# A helical minibinder against a Bacteroidota GreA/GreB domain protein

The starting design was an 85-residue helical minibinder lying across the helices and strands of its target, a transcription elongation factor GreA/GreB C-terminal domain-containing protein from Bacteroidota. Nothing here was measured at the bench: the structures and the changes in binding all came from computational prediction.

Target sequence: MIDKTAYIDSIIQKLKLQLAELEAELNSIDEEIGNETKSSAGDKFETSREMMSQVRARVGERIEAIAMQLRNINQVEKQLNVVQHGALVKSNRGFFFFGLAIEKHHFEGNPVFNLSIHSPIGQAFANKTKGDEIDFRGNMYQLIDIA

Starting binder: GEDSLISELKFYRRKLKEILQEFGDYLDDDEIEEIRKAIRKIEKVLSDDDSDDPEEQLEVIRDVQEIYREIAERLFDIEFDEDRQ

Predicted starting complex, target first:
């Protein structure tokens, strides 16, 4: 079983890097808006500013989503023995973390699938314990360990 | 400007391709089809980059972000502000 605390720390570091990248993108957008203001041509500048403002808002949405993920991941239970939100699961078909994050994350040479407990596979795993077997879309999963 | 629009399109193309490649076994068929259509929309406007249409690029960004948000909320427990809904 991989160390859950160390795994969560690695996710936090990855989320912080993603946040820094988005903040840099936001700064770049703000610089573009500033440059457009200095070279304004009336209606054409106003239209470009409106488009850049919409892009800025969408990048900001992603920043807030990352910030919320960081807040939620810090409150995950350190040790669980039942599959629920926050559980780290070792199976015969890979590792699953039902805490938070969009993408597959590699930790110490192990791919870990970060998925919602509310996702279809999360619901198939929900409330299972060590030693249980699950059939999900024709694939058999054996739960080896839960943290 | 146009650099930010292209950057956003490339971001969504990357994220949607990653979701399809890495998590396809966990998506239903309708989600897979929506993601593939979104990727095709992005690739079309990026290939037309030499004759840019910023309004079309922004419209595609809005469309694909909505798809991404639905997938992220359902599959990955990513919460978006409900006040925006």
């Amino acid at each position: 079983m991989i160390d859950k605390t160390a795994y969560i720390d690695s996710i936090i570091q990855k989320l912080k890097l993603q946040l820094a990248e988005l903040e840099a993108e936001l700064n770049s957008i703000d610089e573009e808006i500033g440059n457009e203001t200095k070279s304004s041509a009336g209606d054409k500048f106003e239209t470009s500013r409106e488009m850049m403002s919409q892009v800025r808002a969408r990048v900001g949405e992603r920043i807030e989503a990352i910030a919320m993920q960081l807040r939620n991941i810090n409150q995950v239970e350190k040790q669980l023995n039942v599959v629920q939100h926050g559980a780290l699961v070792k199976s015969n078909r890979g590792f699953f973390f039902f805490g938070l994050a969009i993408e597959k994350h590699h930790f110490e040479g192990n791919p870990v699938f970060n998925l919602s407990i509310h996702s279809p596979i999360g619901q198939a795993f929900a409330n299972k314990t060590k030693g249980d077997e699950i059939d999900f879309r024709g694939n058999m999963y054996q739960l080896i360990d839960i943290a | 400007g146009e650099d930010s629009l292209i950057s956003e399109l490339k971001f969504y193309r990357r994220k949607l391709k990653e979701i399809l490649q890495e998590f396809g076994d966990y998506l239903d068929d309708d989600e897979i089809e929506e993601i593939r259509k979104a990727i095709r929309k992005i690739e079309k406007v990026l290939s037309d980059d030499d004759s840019d249409d910023p309004e079309e690029q922004l419209e595609v960004i809005r469309d694909v972000q909505e798809i991404y948000r639905e997938i992220a909320e359902r599959l990955f427990d990513i919460e978006f502000d409900e006040d925006r809904q």

Binder helix 1 ran from target E32 past R62 to K104. Near its end, binder F23 and Y26 rested on a hydrophobic patch that included target F113 and L115. Helix 3 crossed target M51, Q54 and R58, and the binder's tail lay near target E61 and A65.

## Around target I102 and R62

The first variant was Y68->E, in binder helix 3, where the tyrosine lay against target I102. It was predicted to bind far more weakly, and could not be placed reliably on the target. Putting a carboxylate beside an isoleucine probably sacrificed hydrophobic contact and added the cost of stripping water from a charge.

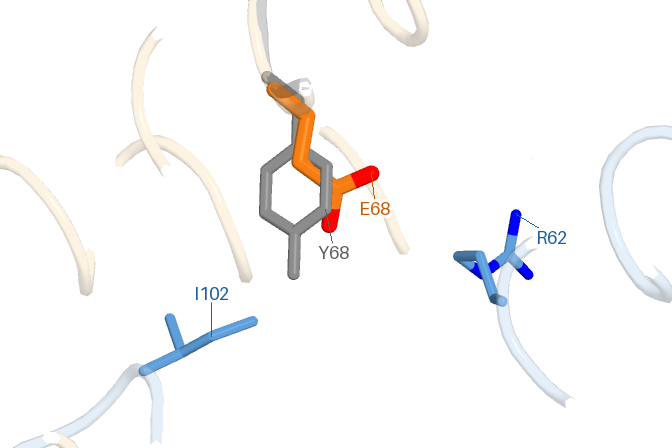
Y68->E overlaid on the earlier pose near target R62 and I102, with the old side chain gray, the new one orange and target residues blue. Throughout, dashed lines are the polar contacts of just the one model drawn; the text goes by what most predictions agree on, which may be fewer bonds.

E8->Y replaced a helix 1 glutamate that touched target V55 and formed a salt bridge with R62, while sitting near the similarly charged E25. The variant ranked far worse, with no dependable binding geometry. Pairing with R62 likely mattered more than any repulsion from E25, though the ring may also have been too bulky.

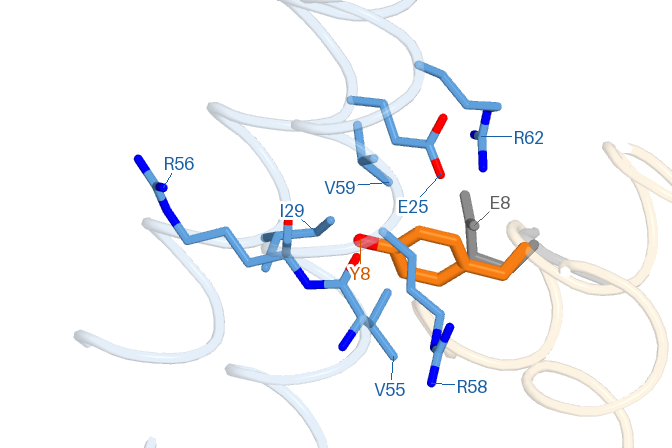
E8->Y overlaid on the earlier pose among target E25, V55, R58 and R62.

One turn along, binder Y12 hydrogen-bonded to the same arginine, and Y12->F removed just its hydroxyl. This was predicted to diminish binding sharply, and the binder's placement became uncertain. Since the ring remained, the result suggests that target R62 needed a polar partner here.

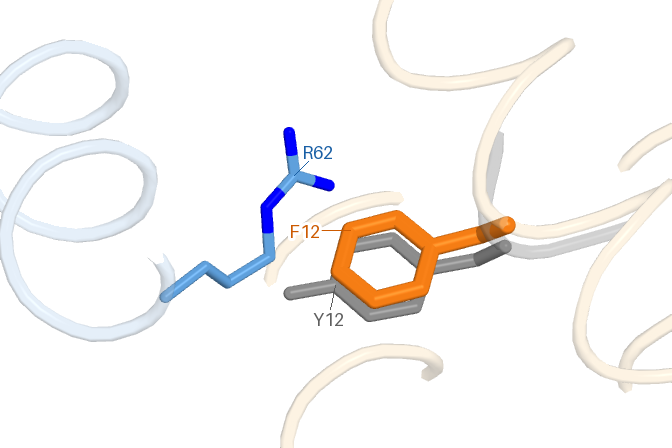
Y12->F beside target R62.

## The tail and helix 3

F80->Y added a hydroxyl to a tail residue that rested on target E61 and A65. It ranked worse than the starting design. No trustworthy complex emerged, so the cause was unclear, although the hydroxyl may have been awkward to accommodate.

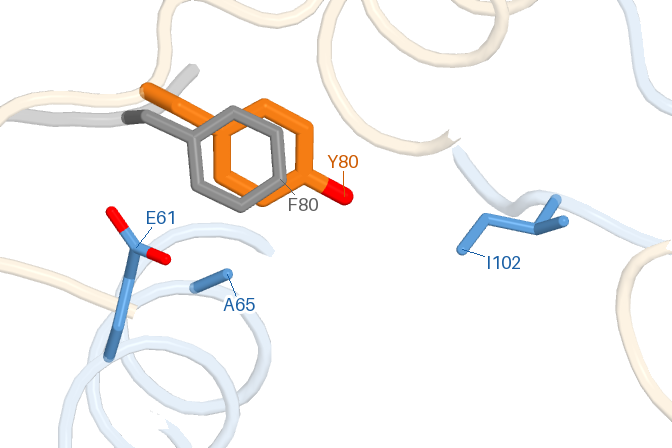
F80->Y overlaid on the earlier pose near target E61, A65 and I102.

In helix 3, L58->F enlarged a side chain that contacted target M51 and Q54. The substitution was predicted to boost binding and became the running best. Phenylalanine kept the same partners, and its broad face plausibly covered them better, methionine being a good match for aromatic rings. Elsewhere, binder F76 lost contact with target I102, and binder F80 loosened from target E61.

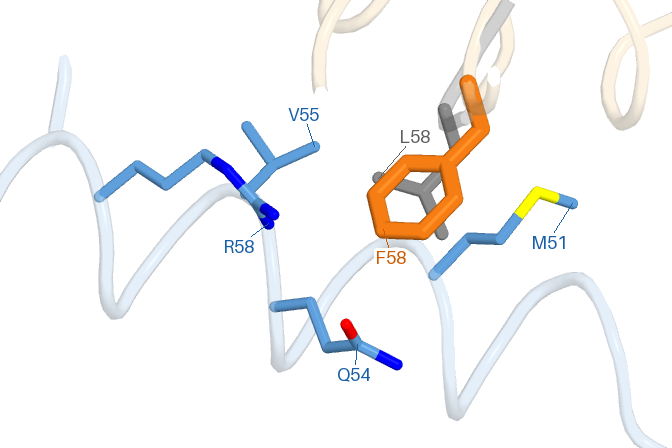
L58->F with target M51, Q54, V55 and R58.

## The edges of the interface

The next variant combined E22->S and F80->I. Binder E22, late in helix 1, formed a salt bridge with target K104, while F80 now only grazed target E61. Predicted binding was essentially unchanged, so the L58->F design stayed in place. Serine hydrogen-bonded to K104, perhaps compensating for the lost ion pair, and isoleucine remained as peripheral as the ring had been.

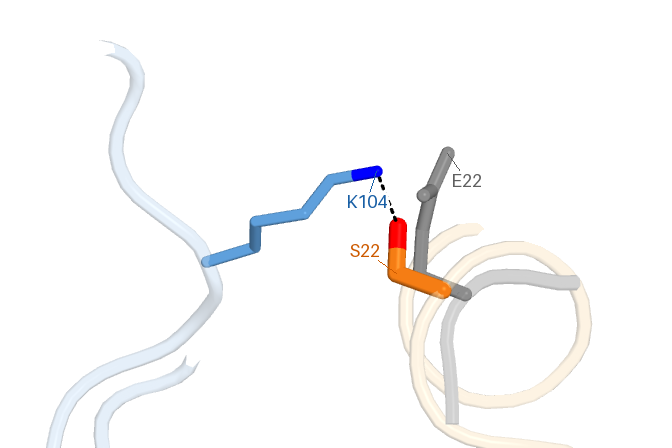
E22->S next to target K104.

F76->V and I78->F shifted bulk from the end of helix 3 into the tail. Binder F76 had touched target A101 and L115, and I78 had touched A101. The pair was predicted to bind more weakly and gave no reliable pose. Valine may have left a gap, or the new ring may have crowded its surroundings.

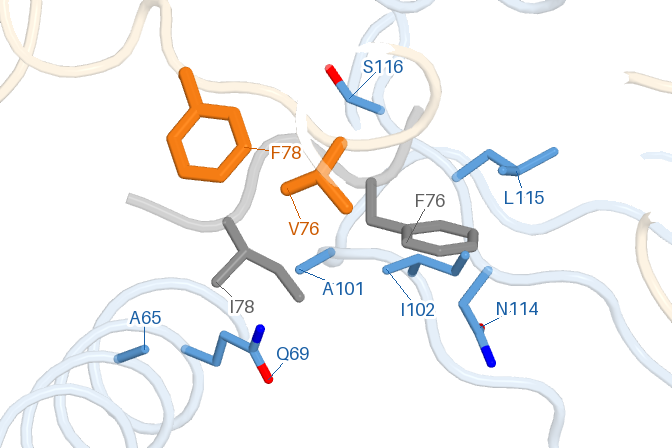
F76->V and I78->F near target A101, I102 and L115.

Y12->D came with L27->Q. In the running best, binder Y12 only brushed target R62, and L27, in the loop after helix 1, hydrogen-bonded through its backbone to target R137. This variant ranked far worse, and its position on the target was unresolved. Aspartate may have been too short to stand in for tyrosine, which would fit the earlier need for the hydroxyl, but losing the leucine could also have disturbed the loop.

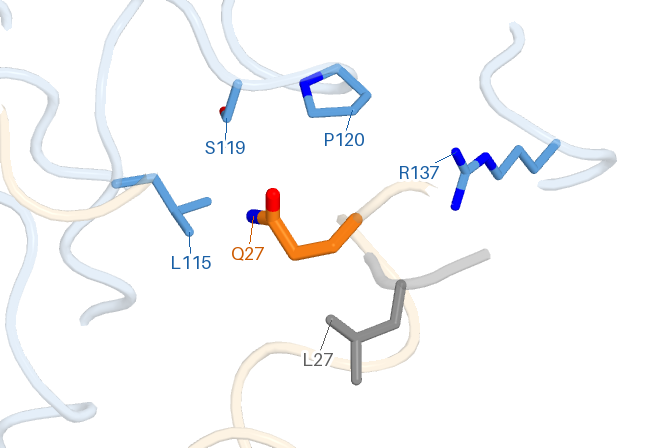
L27->Q near target L115, P120 and R137.

D28->P and D81->F altered a loop residue in faint contact with target R137 and a tail residue with no consistent partner. Together they were predicted to diminish binding greatly, leaving no credible arrangement of the complex. The old contacts did little to explain this, though proline could have distorted the backbone beside R137.

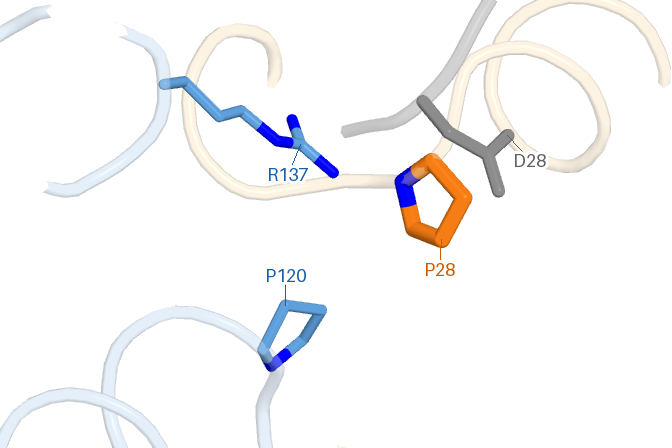
D28->P near target P120 and R137.

## The start of helix 1

Binder S7 scarcely reached target E25, and S7->R put a long, positive side chain in its place. The variant was predicted to bind far more tightly and took over as the running best. Arginine lay along E25 and formed salt bridges with both E25 and E32, while binder E8 no longer sat close to E25. The gain probably came from supplying a countercharge to an acidic stretch of target helix.

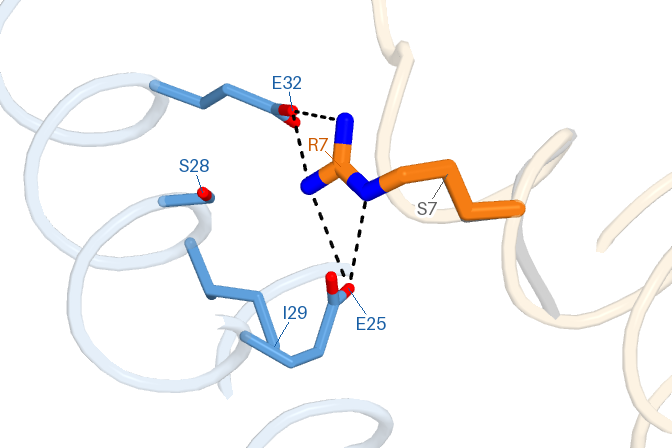
S7->R with target E25, S28, I29 and E32.

A turn earlier, S4->H replaced a serine that hydrogen-bonded to target E32 through both backbone and side chain. The result ranked worse. Histidine kept a hydrogen bond to E32 and reached target S28, I29 and M52, but the backbone bond disappeared and binder R7 no longer lay snugly against E25. Contacts also formed farther away, including a salt bridge from binder E8 to target R58. The larger residue apparently gained these at the expense of a better local fit.

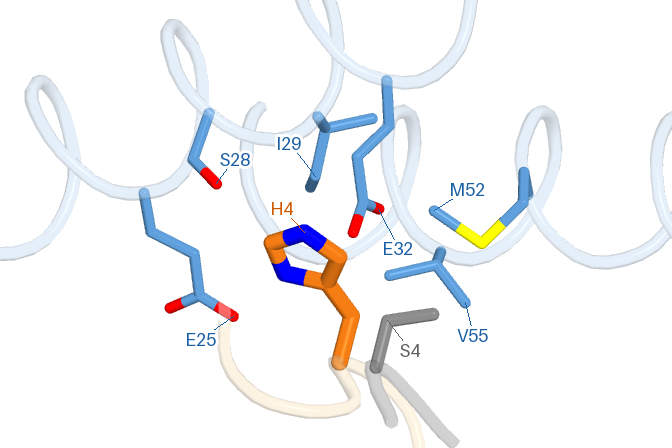
S4->H among target S28, I29, E32 and M52.

## The target's strands and helical face

F23->N was paired with L27->W. Binder F23 nestled against target E103, K104, F113 and L115, and L27 made its backbone bond to target R137. The prediction was for much weaker binding, with no well-defined pose. A small amide would cover that patch poorly, although the tryptophan could have been equally responsible.

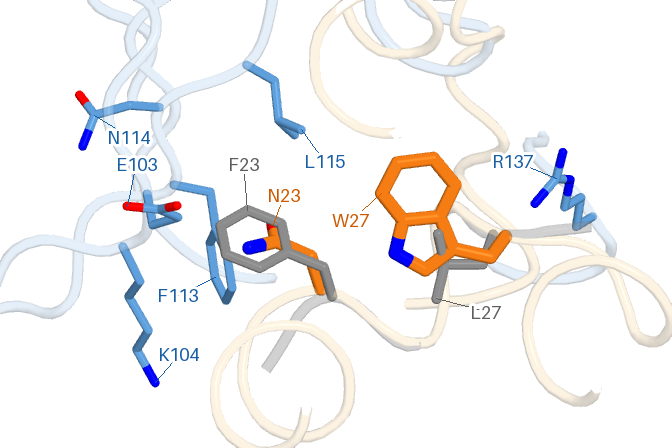
F23->N and L27->W overlaid on the earlier pose near target F113, L115 and R137.

E82->L removed a negative charge in the tail that sat near target E64. It ranked far worse, and the binder could not be positioned with confidence. Relieving repulsion might have been expected to help, and the contacts offered no explanation.

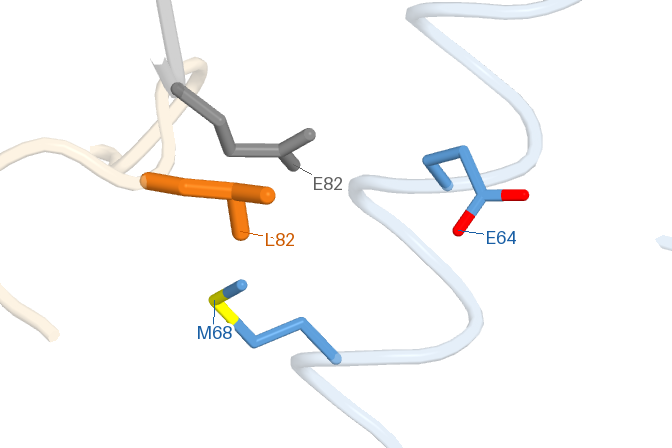
E82->L near target E64 and M68.

F11->W and Q65->E addressed different arginines. In helix 1, binder F11 leaned on target R62, and in helix 3, Q65 lay against target R58 and hydrogen-bonded to it. The combination was predicted to boost binding and became the running best. Tryptophan kept the R62 contact with a larger ring, well suited to an arginine's flat, charged end, while glutamate turned the R58 hydrogen bond into a salt bridge. Either or both could have supplied the gain.

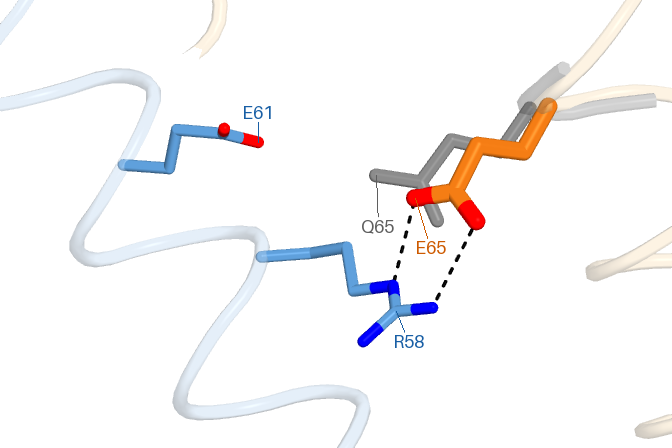
Q65->E with target R58 and E61.

F58->Y added a hydroxyl to the helix 3 ring, which by now touched target M51, Q54 and V55. The ranking hardly moved, and phenylalanine was retained. Tyrosine kept M51 and Q54, lost V55 and made no new hydrogen bond, suggesting that the ring itself was the useful feature.

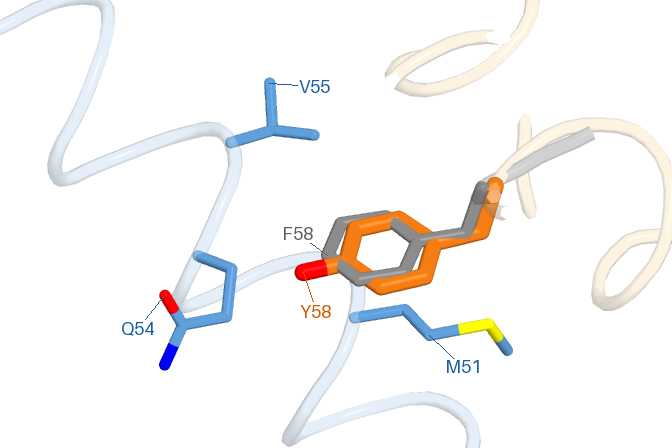
F58->Y with target M51, Q54 and V55.

## Around target K104 and R137

E22->K and D28->H replaced acidic binder residues that formed salt bridges with target K104 and R137, respectively. This variant was predicted to bind more weakly. Lysine still touched K104 but could not pair with it, histidine found no lasting partner, and the bridge from binder K15 to target E103 also vanished. Since serine had been tolerated at binder position 22, the added positive charge or the loss of D28 seemed likelier causes than the loss of E22 alone.

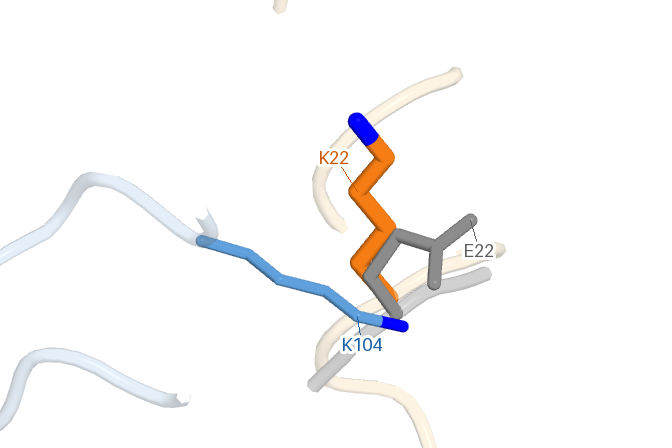
E22->K beside target K104.

W11->V shrank the residue resting on target R62. It came with R74->Y in helix 3, where the arginine touched target P120 and sat near the positive R137. The variant ranked far worse. Tyrosine kept the P120 contact, but valine hardly reached R62, and binder Y12 lost its hydrogen bond to that arginine. This pointed toward the missing ring at position 11, without clearing R74->Y.

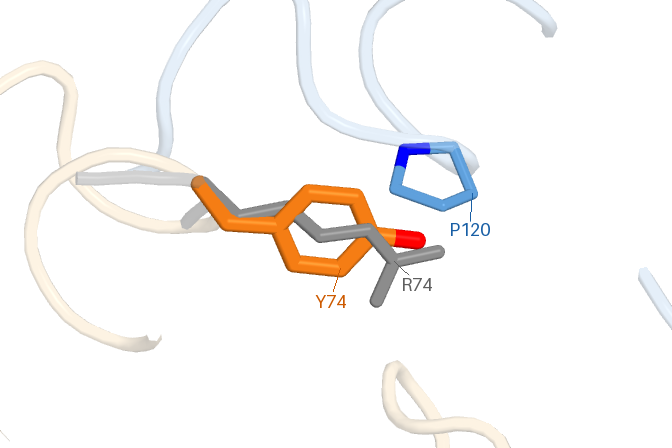
R74->Y next to target P120.

E22->W and E82->Y changed the binder's salt-bridge partner for target K104 and a tail residue that now had no stable contact. Predicted binding stayed about level, and neither was kept. Tryptophan spread over target K104, H106 and F113, perhaps offsetting the lost bridge, while binder Y26 lost touch with F113. Y82 remained unengaged, so the earlier E82->L result did not seem to reflect a strict need for glutamate.

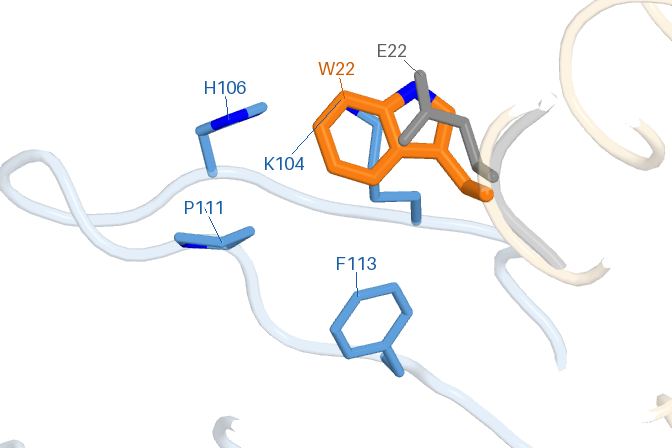
E22->W with target K104, H106, P111 and F113.

Y26->F removed the hydroxyl from the loop residue seated on target F96, F113, L115 and I121. It ranked about the same and was not carried forward. Phenylalanine preserved those contacts and gained a backbone hydrogen bond to target R137, while binder R69 lost its salt bridge with target E61. The patch appeared to need the ring more than the hydroxyl.

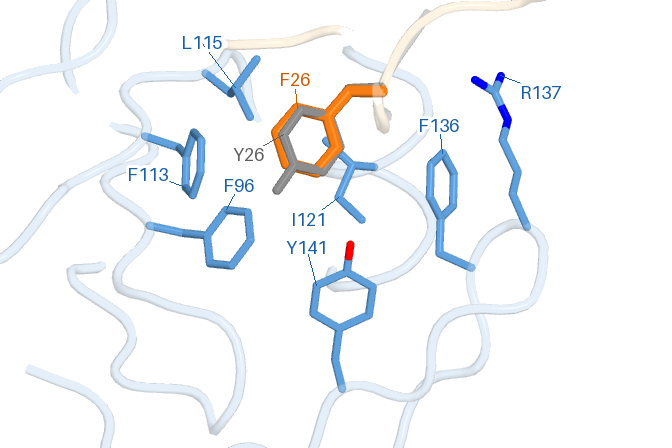
Y26->F among target F96, F113, L115, I121 and R137.

## What this target wants from a binder

The best design overall carried S7->R, F11->W, L58->F and Q65->E. It ranked far better than the start, and its interface was predicted with confidence.

Final binder: GEDSLIRELKWYRRKLKEILQEFGDYLDDDEIEEIRKAIRKIEKVLSDDDSDDPEEQFEVIRDVEEIYREIAERLFDIEFDEDRQ

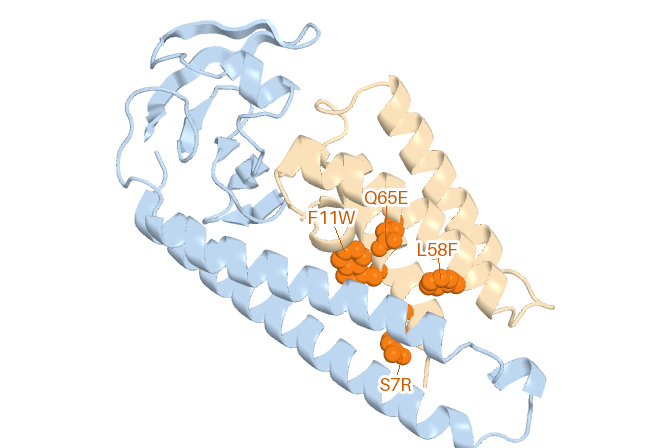
The final complex, with the target pale blue, the binder pale orange and side chains that differ from the start as orange spheres.

Along the target's helices, the predictions favored complementary charges. The clearest case was arginine at binder position 7, bridging target E25 and E32, with a small serine at position 4. Target R62 was best served by binder E8, the hydroxyl of Y12 and an aromatic ring at position 11. Glutamate at position 65 suited target R58, though it was only tested together with W11.

On hydrophobic surfaces, the predictions favored rings: phenylalanine or tyrosine at binder position 58 over target M51 and Q54, and either at position 26 over target F96, F113, L115 and I121. Binder F23 and F76, and L27 and D28 beside target R137, also looked worth keeping, though that evidence came from paired substitutions. Position 22 was more permissive, accepting serine or tryptophan in the combinations tried.

The predictions argued against glutamate at binder position 68, extra bulk at position 4, removing the partners of target R62 and, less certainly, a positive charge facing target K104. They also counseled care with the tail, where even a residue with little target contact could change the outcome.